# Reshaping an antibody against a DUF3459 domain-containing protein

The surface this antibody covered centered on a helical stretch rich in basic and aromatic side chains, bordered by loops and a short hydrophobic strand. It belonged to a DUF3459 domain-containing protein from Lactobacillus delbrueckii.

Target sequence: KSTRCYGKCSIYSCNWRIYYFYKKLIALRHQERILTDGSFELLDTADAVMAYHRENAEDKWLVVCNLTGEEQEVFLPDKVKEVLLANGPVPEDLSAAVLPAYVAFLCRVKK

Starting antibody variable domains: VH: EVQLLESGGGLVQPGGSLRLSCAASGFTFFLAETSWVRQAPGKGLELVSDIDSFGDEVATYYSDSVKDRFTISRDDSKNTLYLQMNSLRAEDTAVYYCTVEENFYPSYWGQGTLVTVSS VL: DIQLTQSPSSLSASVGDRVTITCRASQSIDYDYGSYLHWYQQKPGKAPKLLIYRASNLKSGVPSRFSGSGSGTDFTLTISSLQPEDFATYYCQHYDGEPTTFGGGTKVEIK

This is the structural model for those sequences.
């Protein structure tokens, strides 16, 4: 049971992992032009997983979210350079990975 | 890499005040959860206070032993965490560590700053 | 909130001994994908140094004589063959989106 409530939610009454990730991502978006002005590409993944790229001349970033309360497989060709934001463990190899329930992350990837 | 440098410790009389600072670098400061952890001489580790921010919201925690006397804050534009300590008592004597948790990974620690509360 | 109880509070051992330290949580700390229980070593005058994260994962650069195990409420740090540099105090820590908590510590002394 959490003693900290992120806004009007608690760890046991709502999905704080997704809430945590998006609140932090929104804050980062105010600081990073790639998240506002970079190109956007939604990736072809299972319905339960949302994944997309943001890219500019210097960088390519990947967002991956498991939107469900169950483990989900993900198969992405991206090579992670650096994890920038995560609400849980990030898979080491994205080409054949299992995402825990509600895990989301943002990373820099190789272009 | 991650660097945390505490400052502001020193000798102070009971009832006095000190402000600790922690200068941070090597990570995205405004995304991180940051804390003060203290260790009295010969004793264990005690979480003093914690602060995390989520856009327009801030979540803070204070241990019962310091609540209403200590105030945690941070300035994200300066990558600096603060602890304002008022109404200091002898039992507040400790090394105060700045710690950071990034992306739910275990804490990074500064080297600590000594606070001595003595007549 | 979650309380961590370490035992023993201190022990004496000789170089070469197998040392076992336990940490018990007041309730299960197994969220989604593992136990968010970490082990630290602290030498006098120094900040704590991470040894084991998420119960059983050895931090890079930490000697293989250190290992962690356990789940639920009961966790163990093992030093398989104690070395002179291992005389220190060991702490367990819980952190998973809640304010961090620490065990009371276990001091390992030379016999």
């Amino acid at each position: 049971k959490s003693t900290r409530c992120y806004g009007k939610c608690s760890i046991y009454s709502c999905n704080w992992r997704i809430y945590y990730f998006y609140k932090k991502l929104i804050a980062l978006r105010h600081q990073e032009r790639i998240l506002t002005d970079g190109s956007f590409e939604l990736l072809d993944t299972a319905d339960a997983v949302m994944a997309y790229h943001r890219e500019n001349a210097e960088d390519k970033w990947l967002v991956v979210c498991n939107l469900t309360g169950e483990e989900q497989e993900v198969f992405l060709p991206d090579k992670v350079k650096e994890v920038l934001l995560a609400n849980g463990p990030v898979p080491e190899d994205l080409s054949a990975a299992v995402l825990p329930a509600y895990v989301a992350f943002l990373c820099r990837v190789k272009k | 890499e991650v660097q945390l440098l505490e400052s502001g410790g020193g000798l102070v009389q009971p009832g006095g005040s000190l402000r600790l600072s922690c200068a941070a670098s090597g990570f995205t400061f405004f995304l991180a959860e940051t804390s003060w952890v203290r260790q009295a001489p010969g004793k264990g580790l005690e979480l003093v206070s914690d602060i995390d921010s989520f856009g327009d919201e801030v979540a803070t925690y204070y241990s019962d032993s310091v609540k209403d006397r200590f105030t945690i804050s941070r300035d994200d534009s300066k990558n600096t965490l603060y602890l304002q300590m008022n109404s200091l008592r002898a039992e507040d004597t400790a090394v105060y560590y700045c710690t950071v948790e990034e992306n739910f990974y275990p804490s990074y620690w500064g080297q600590g700053t000594l606070v001595t509360v003595s007549s | 909130d979650i309380q961590l109880t370490q035992s023993p509070s201190s022990l004496s051992a000789s170089v070469g001994d197998r040392v076992t330290i336990t940490c018990r949580a007041s309730q299960s700390i197994d969220y989604d994908y593992g136990s968010y229980l970490h082990w630290y070593q602290q030498k006098p005058g120094k900040a704590p140094k991470l040894l084991i994260y998420r119960a059983s994962n050895l931090k890079s650069g930490v000697p293989s004589r250190f290992s962690g195990s356990g789940s639920g409420t009961d966790f163990t740090l093992t030093i398989s063959s104690l070395q002179p540099e291992d005389f220190a105090t060991y702490y367990c820590q819980h952190y998973d989106g809640e304010p961090t908590t620490f065990g009371g510590g276990t001091k390992v002394e030379i016999k």

All the structures here were computed, as were the effects on binding, and nothing was measured. Numbering runs sequentially along each chain. Antibody residues are labeled heavy or light, and the partners they touch belong to the target.

## Heavy E57D/F104E

Heavy Glu57 hydrogen-bonded to the target's Tyr19, while heavy Phe104 lay against Trp16, Tyr20 and Asn87. With these mutations, predicted affinity fell sharply, and the model could not place the antibody reliably. Putting a charge among aromatic rings was a plausible cause, although the shorter Asp57 may also have lost its reach.

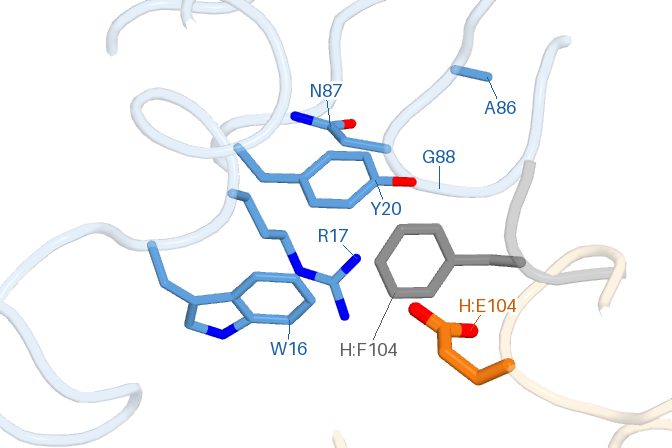
Heavy F104E overlaid on the earlier pose near Trp16, Tyr20 and Asn87, with the old side chain gray, the new one orange and target residues blue. Here and below, any dashes link polar atoms that lie close in one sampled model; a bond that most other predictions lack is treated as absent in the text.

## Heavy F30M/A59W and light P99D

We return to the starting design, where heavy Phe30 covered Ala27, Leu28 and Gln31, heavy Ala59 met Arg4, and light Pro99 grazed Thr3 and Arg4. This variant scored about the same and was set aside. The pose shifted, but Met30 kept the same partners, suggesting that this spot needed no ring. Trp59 only brushed Trp16, and Asp99 only brushed Lys1.

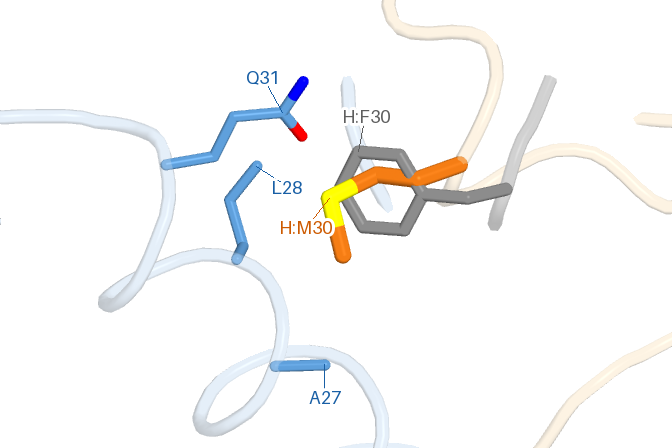
Heavy F30M beside target Ala27, Leu28 and Gln31.

## Heavy A32E and light D96E

Heavy Ala32 sat at the edge of Lys24, and light Asp96 formed a salt bridge with Arg17. The modelled interaction got weaker, with no trustworthy pose to explain why. Acids might seem natural beside basic residues, but a longer side chain also needs room and the right geometry.

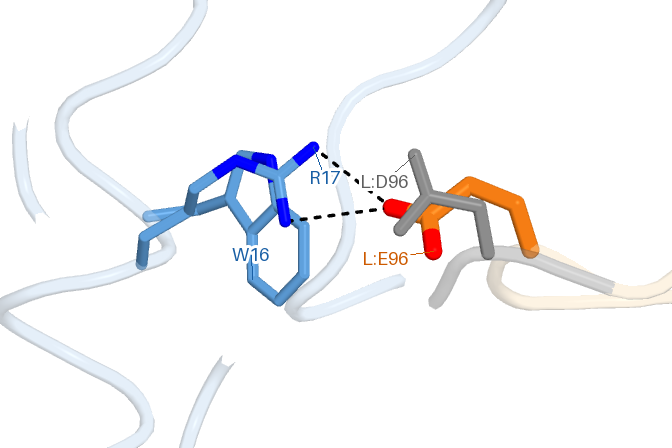
Light D96E with target Trp16 and Arg17.

## Heavy F54Y/D56E and light Y33F

Heavy Phe54 nestled among Tyr6, Tyr20, Lys23 and Lys24, heavy Asp56 paired with Lys23, and light Tyr33 rested on Pro100. By the score, the variant was far inferior. Its placement was uncertain, so the loss could not be traced to the added hydroxyl, the longer acid or the removed hydroxyl. Individually conservative mutations had made a poor combination.

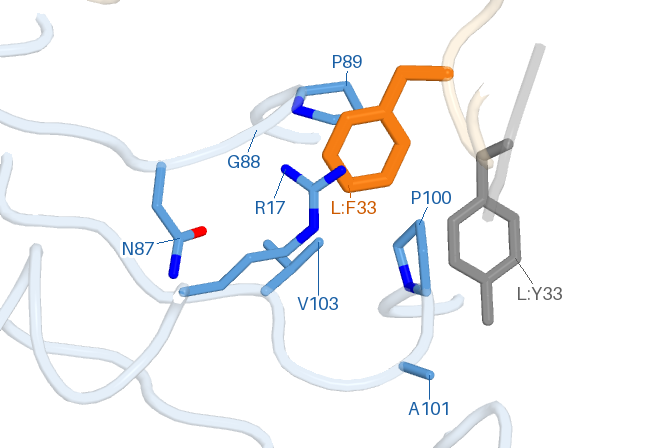
Light Y33F near target Arg17, Pro89, Pro100 and Val103.

## Heavy S53R/F104D

Heavy Ser53 made a backbone hydrogen bond to Lys24, and heavy Phe104 still lay by Trp16, Tyr20 and Asn87. This pair was expected to hurt badly, and no dependable complex emerged. Both variants with an acid at heavy 104 had now fared poorly, though this one also brought a bulky positive charge toward a lysine.

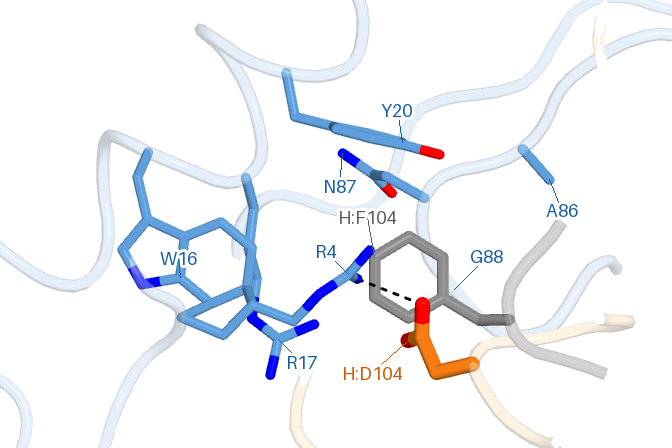
Heavy F104D among target Trp16, Arg17, Tyr20 and Asn87.

## Heavy F30V and light G97D

Heavy Phe30 lay over Ala27, Leu28 and Gln31, and the backbone of light Gly97 hydrogen-bonded to Tyr6. Predicted affinity rose, making this the best design so far.

Val30 retained the ring's partners, while Asp97 lightly touched Arg4 and Cys5. The antibody shifted, bringing heavy Phe54 onto Thr3 and Tyr19 and giving heavy Gly55 a backbone hydrogen bond with Lys23. Heavy Glu57 let go of Tyr19, and heavy Asn103 stopped packing against Leu85 and Ala86. The gain may have come from this reseating.

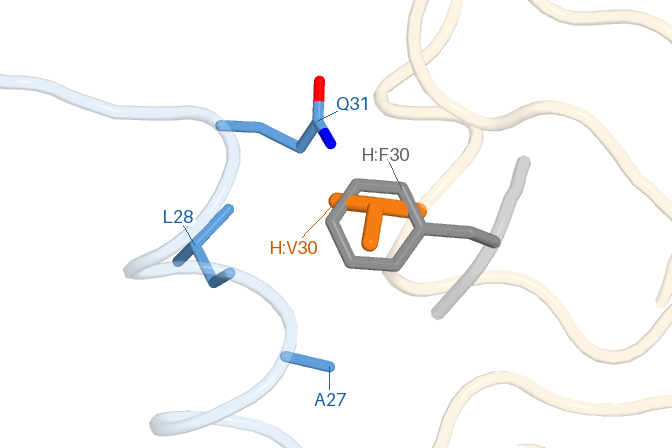
Heavy F30V against target Ala27, Leu28 and Gln31.

## Heavy D56F and light E98Q

In that new pose, heavy Asp56 hydrogen-bonded to His30, and light Glu98 skimmed Lys1. The modelled interaction became much weaker. Neither replacement found a lasting partner, and the pose moved, undoing the recent gains at heavy Phe54 and Gly55. Removing acids that faced a basic surface probably contributed.

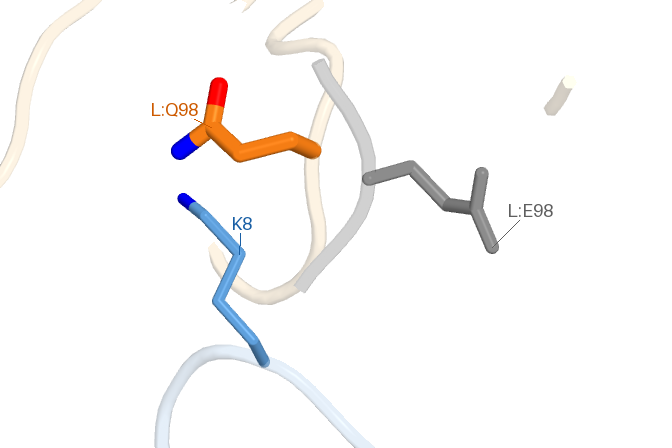
Light E98Q with target Lys8.

## Heavy L31M/F54W

Heavy Leu31 touched Lys24, Leu28, Leu84 and Leu85, with a backbone hydrogen bond to Lys24. Heavy Phe54 contacted Thr3, Tyr19, Tyr20, Lys23 and Lys24. Here predicted affinity dropped steeply. Met31 kept the leucines and Trp54 reached Arg4 and Trp16, but both lost Lys24. Reaching farther apparently did not make up for a disturbed fit along the helix.

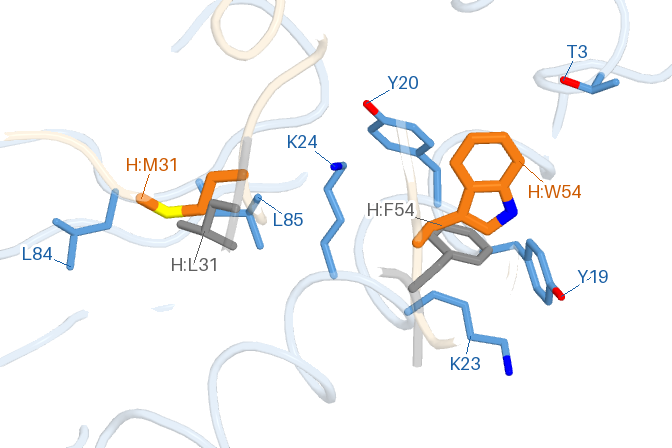
Heavy F54W and L31M around target Tyr20, Lys23, Lys24, Leu84 and Leu85.

## Heavy T28F and light E98D

Heavy Thr28 only grazed Leu28, as light Glu98 did Lys1. The variant was superior by the score and became the best design so far. Phe28 spread across Leu28, Glu32, Trp61 and Leu84, whereas Asp98 held no consistent contact. Covering that largely hydrophobic patch was the likely benefit, though the mutations were not tested separately. Heavy Asp52 also gained a hydrogen bond to Tyr20.

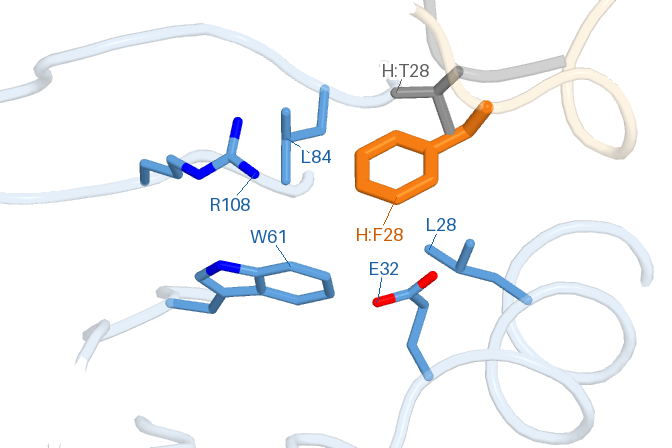
Heavy T28F with target Leu28, Glu32, Trp61, Leu84 and Arg108.

## Heavy F28K and light Y33G/Y36L

Heavy Phe28 occupied the patch we just saw. Light Tyr33 now hydrogen-bonded to Arg17 and lay against Gly88, Pro89, Pro100 and Val103, while light Tyr36 had no regular partner. Together, the mutations were expected to hurt greatly.

Lys28 formed a salt bridge with Glu32, but gave up the hydrophobic packing and approached the like-charged Arg108. Neither Gly33 nor Leu36 engaged the target. A new ion pair seemed poor compensation for stripping rings from both patches.

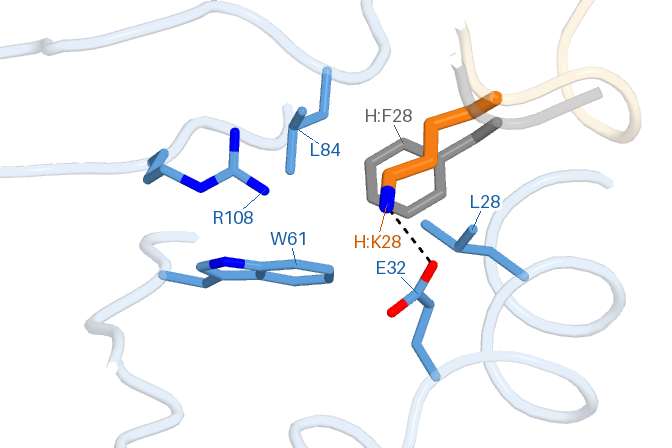
Heavy F28K near target Glu32, Trp61, Leu84 and Arg108.

## Heavy D52M/E57Y

Heavy Asp52 made a salt bridge with Lys24 and both packed against and hydrogen-bonded to Tyr20. Heavy Glu57 had regained its bond to Tyr19. The modelled interaction weakened drastically, leaving no credible pose. Large neutral side chains probably could not replace acids that matched the helix's lysines and tyrosine hydroxyls.

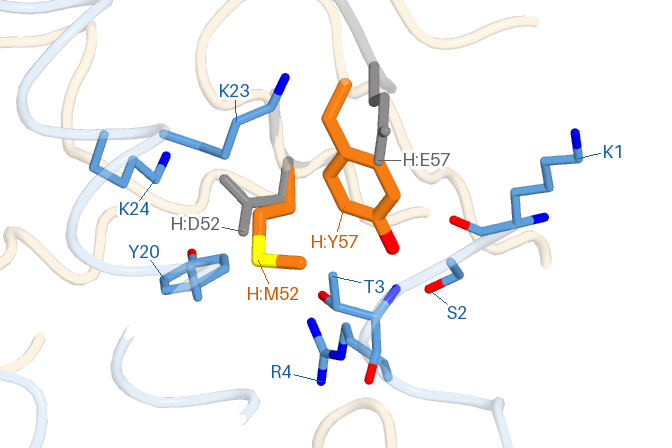
Heavy E57Y and D52M overlaid on the earlier pose near target Arg4, Tyr20, Lys23 and Lys24.

## Heavy D50A/F54Y/Y105L

Heavy Phe54 touched Thr3, Tyr20, Lys23 and Lys24, while heavy Asp50 and Tyr105 had no persistent target contact at this stage. Predicted affinity went up, and all three mutations were carried forward.

Leu105 settled onto Val83, Leu84 and Leu85, a natural match for an aliphatic side chain and a plausible source of the gain. Tyr54 traded Thr3 for Tyr19, Ala50 stayed out of contact, and light Tyr33 gained a hydrogen bond to the Ala101 backbone. F54Y had earlier appeared in a much poorer variant, so its value could not be read apart from its context.

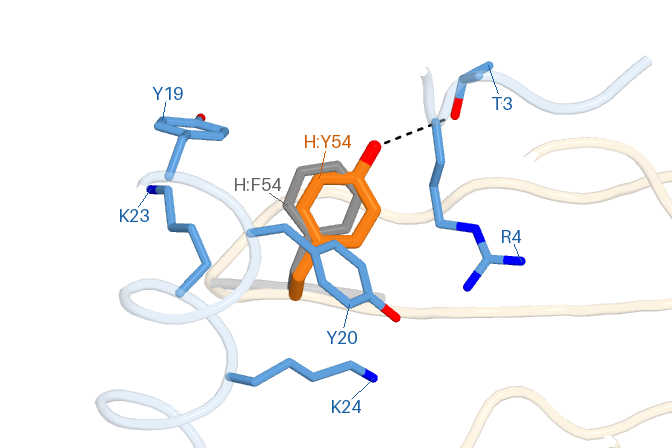
Heavy F54Y among target Tyr19, Tyr20, Lys23 and Lys24.

## Heavy F28I/E33G and light D98Y

Heavy Phe28 spanned Leu28, Glu32, Trp61, Leu84 and Arg108. Heavy Glu33 formed a salt bridge with Arg4, and light Asp98 had no stable partner. The score put this variant far below the best design so far.

Ile28 kept the hydrophobic partners but missed Glu32 and Arg108, Gly33 lost contact, and Tyr98 merely brushed Tyr6. As the pose shifted, heavy Asp52 and Glu57 lost their hydrogen bonds to Tyr20 and Tyr19. Reduced coverage and that displacement may both have mattered.

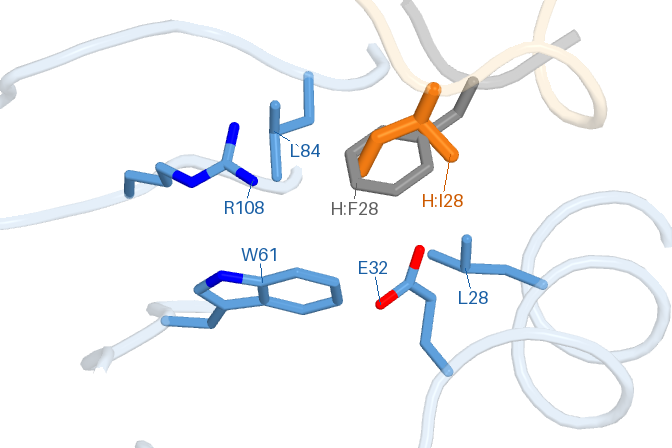
Heavy F28I with target Leu28, Glu32, Trp61, Leu84 and Arg108.

## Heavy E33K/G55Y

Heavy Glu33 was paired with Arg4, and heavy Gly55 lay just within reach of Lys23 and Ala27. The modelled interaction got stronger, and both mutations were kept.

Tyr55 lay along Lys23, Ile26, Ala27 and His30, and in the shifted pose heavy Glu57 gained a salt bridge with Lys23. Lys33 only grazed Tyr20, so the Arg4 bridge was evidently dispensable here. The new ring's coverage of the helix probably outweighed its loss.

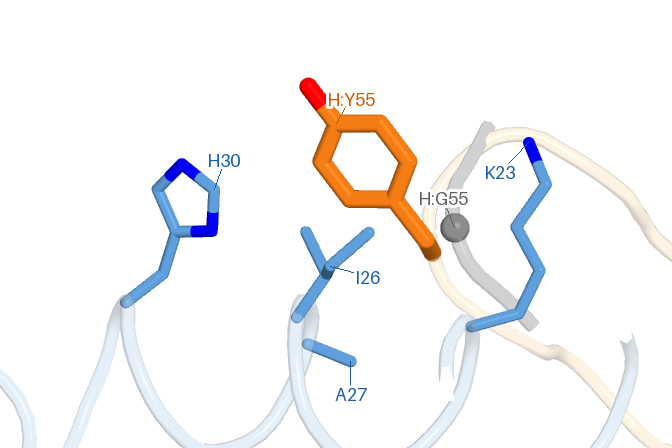
Heavy G55Y along target Lys23, Ile26, Ala27 and His30.

## What this target wants from a binder

That variant was the best overall, far superior to the start by the score, with a confidently predicted interface. It carried heavy T28F/F30V/E33K/D50A/F54Y/G55Y/Y105L and light G97D/E98D.

Final sequences: VH: EVQLLESGGGLVQPGGSLRLSCAASGFFFVLAKTSWVRQAPGKGLELVSAIDSYYDEVATYYSDSVKDRFTISRDDSKNTLYLQMNSLRAEDTAVYYCTVEENFLPSYWGQGTLVTVSS VL: DIQLTQSPSSLSASVGDRVTITCRASQSIDYDYGSYLHWYQQKPGKAPKLLIYRASNLKSGVPSRFSGSGSGTDFTLTISSLQPEDFATYYCQHYDDDPTTFGGGTKVEIK

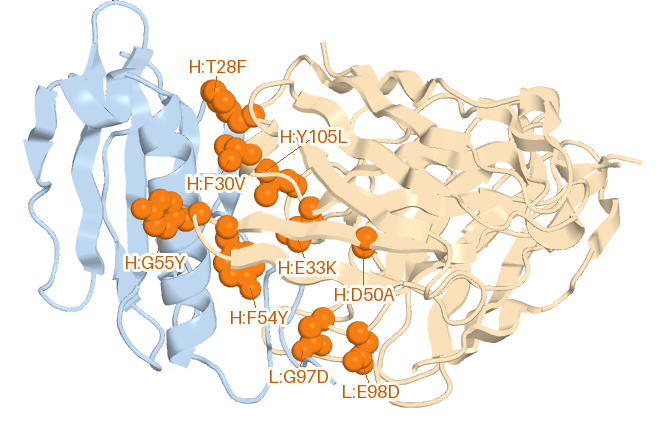
The final complex, with the target pale blue, the antibody pale orange and side chains differing from the start as orange spheres.

The predictions favored broad packing around a polar center. At heavy 28, they favored an aromatic ring over the target's Leu28, Trp61 and Leu84. Leucines at heavy 31 and 105 covered the hydrophobic strand around Leu84 and Leu85, and a compact valine sufficed at heavy 30. Tyrosines at heavy 54 and 55 followed the helix, while heavy Phe104 and light Tyr33 covered the loop around Gly88 and Pro89.

For the center, they favored keeping heavy Asp52, Asp56 and Glu57 opposite Lys23, Lys24, Tyr19 and Tyr20, with heavy Ser53 bonding to Lys24 through its backbone. Light Asp32 met Arg17 in the final model.

They disfavored variants that replaced those heavy-chain acids, put charges at heavy 28 or 104, enlarged heavy 54 to tryptophan or removed light Tyr33. Because mutations always came in groups, these preferences remain inferences about individual positions.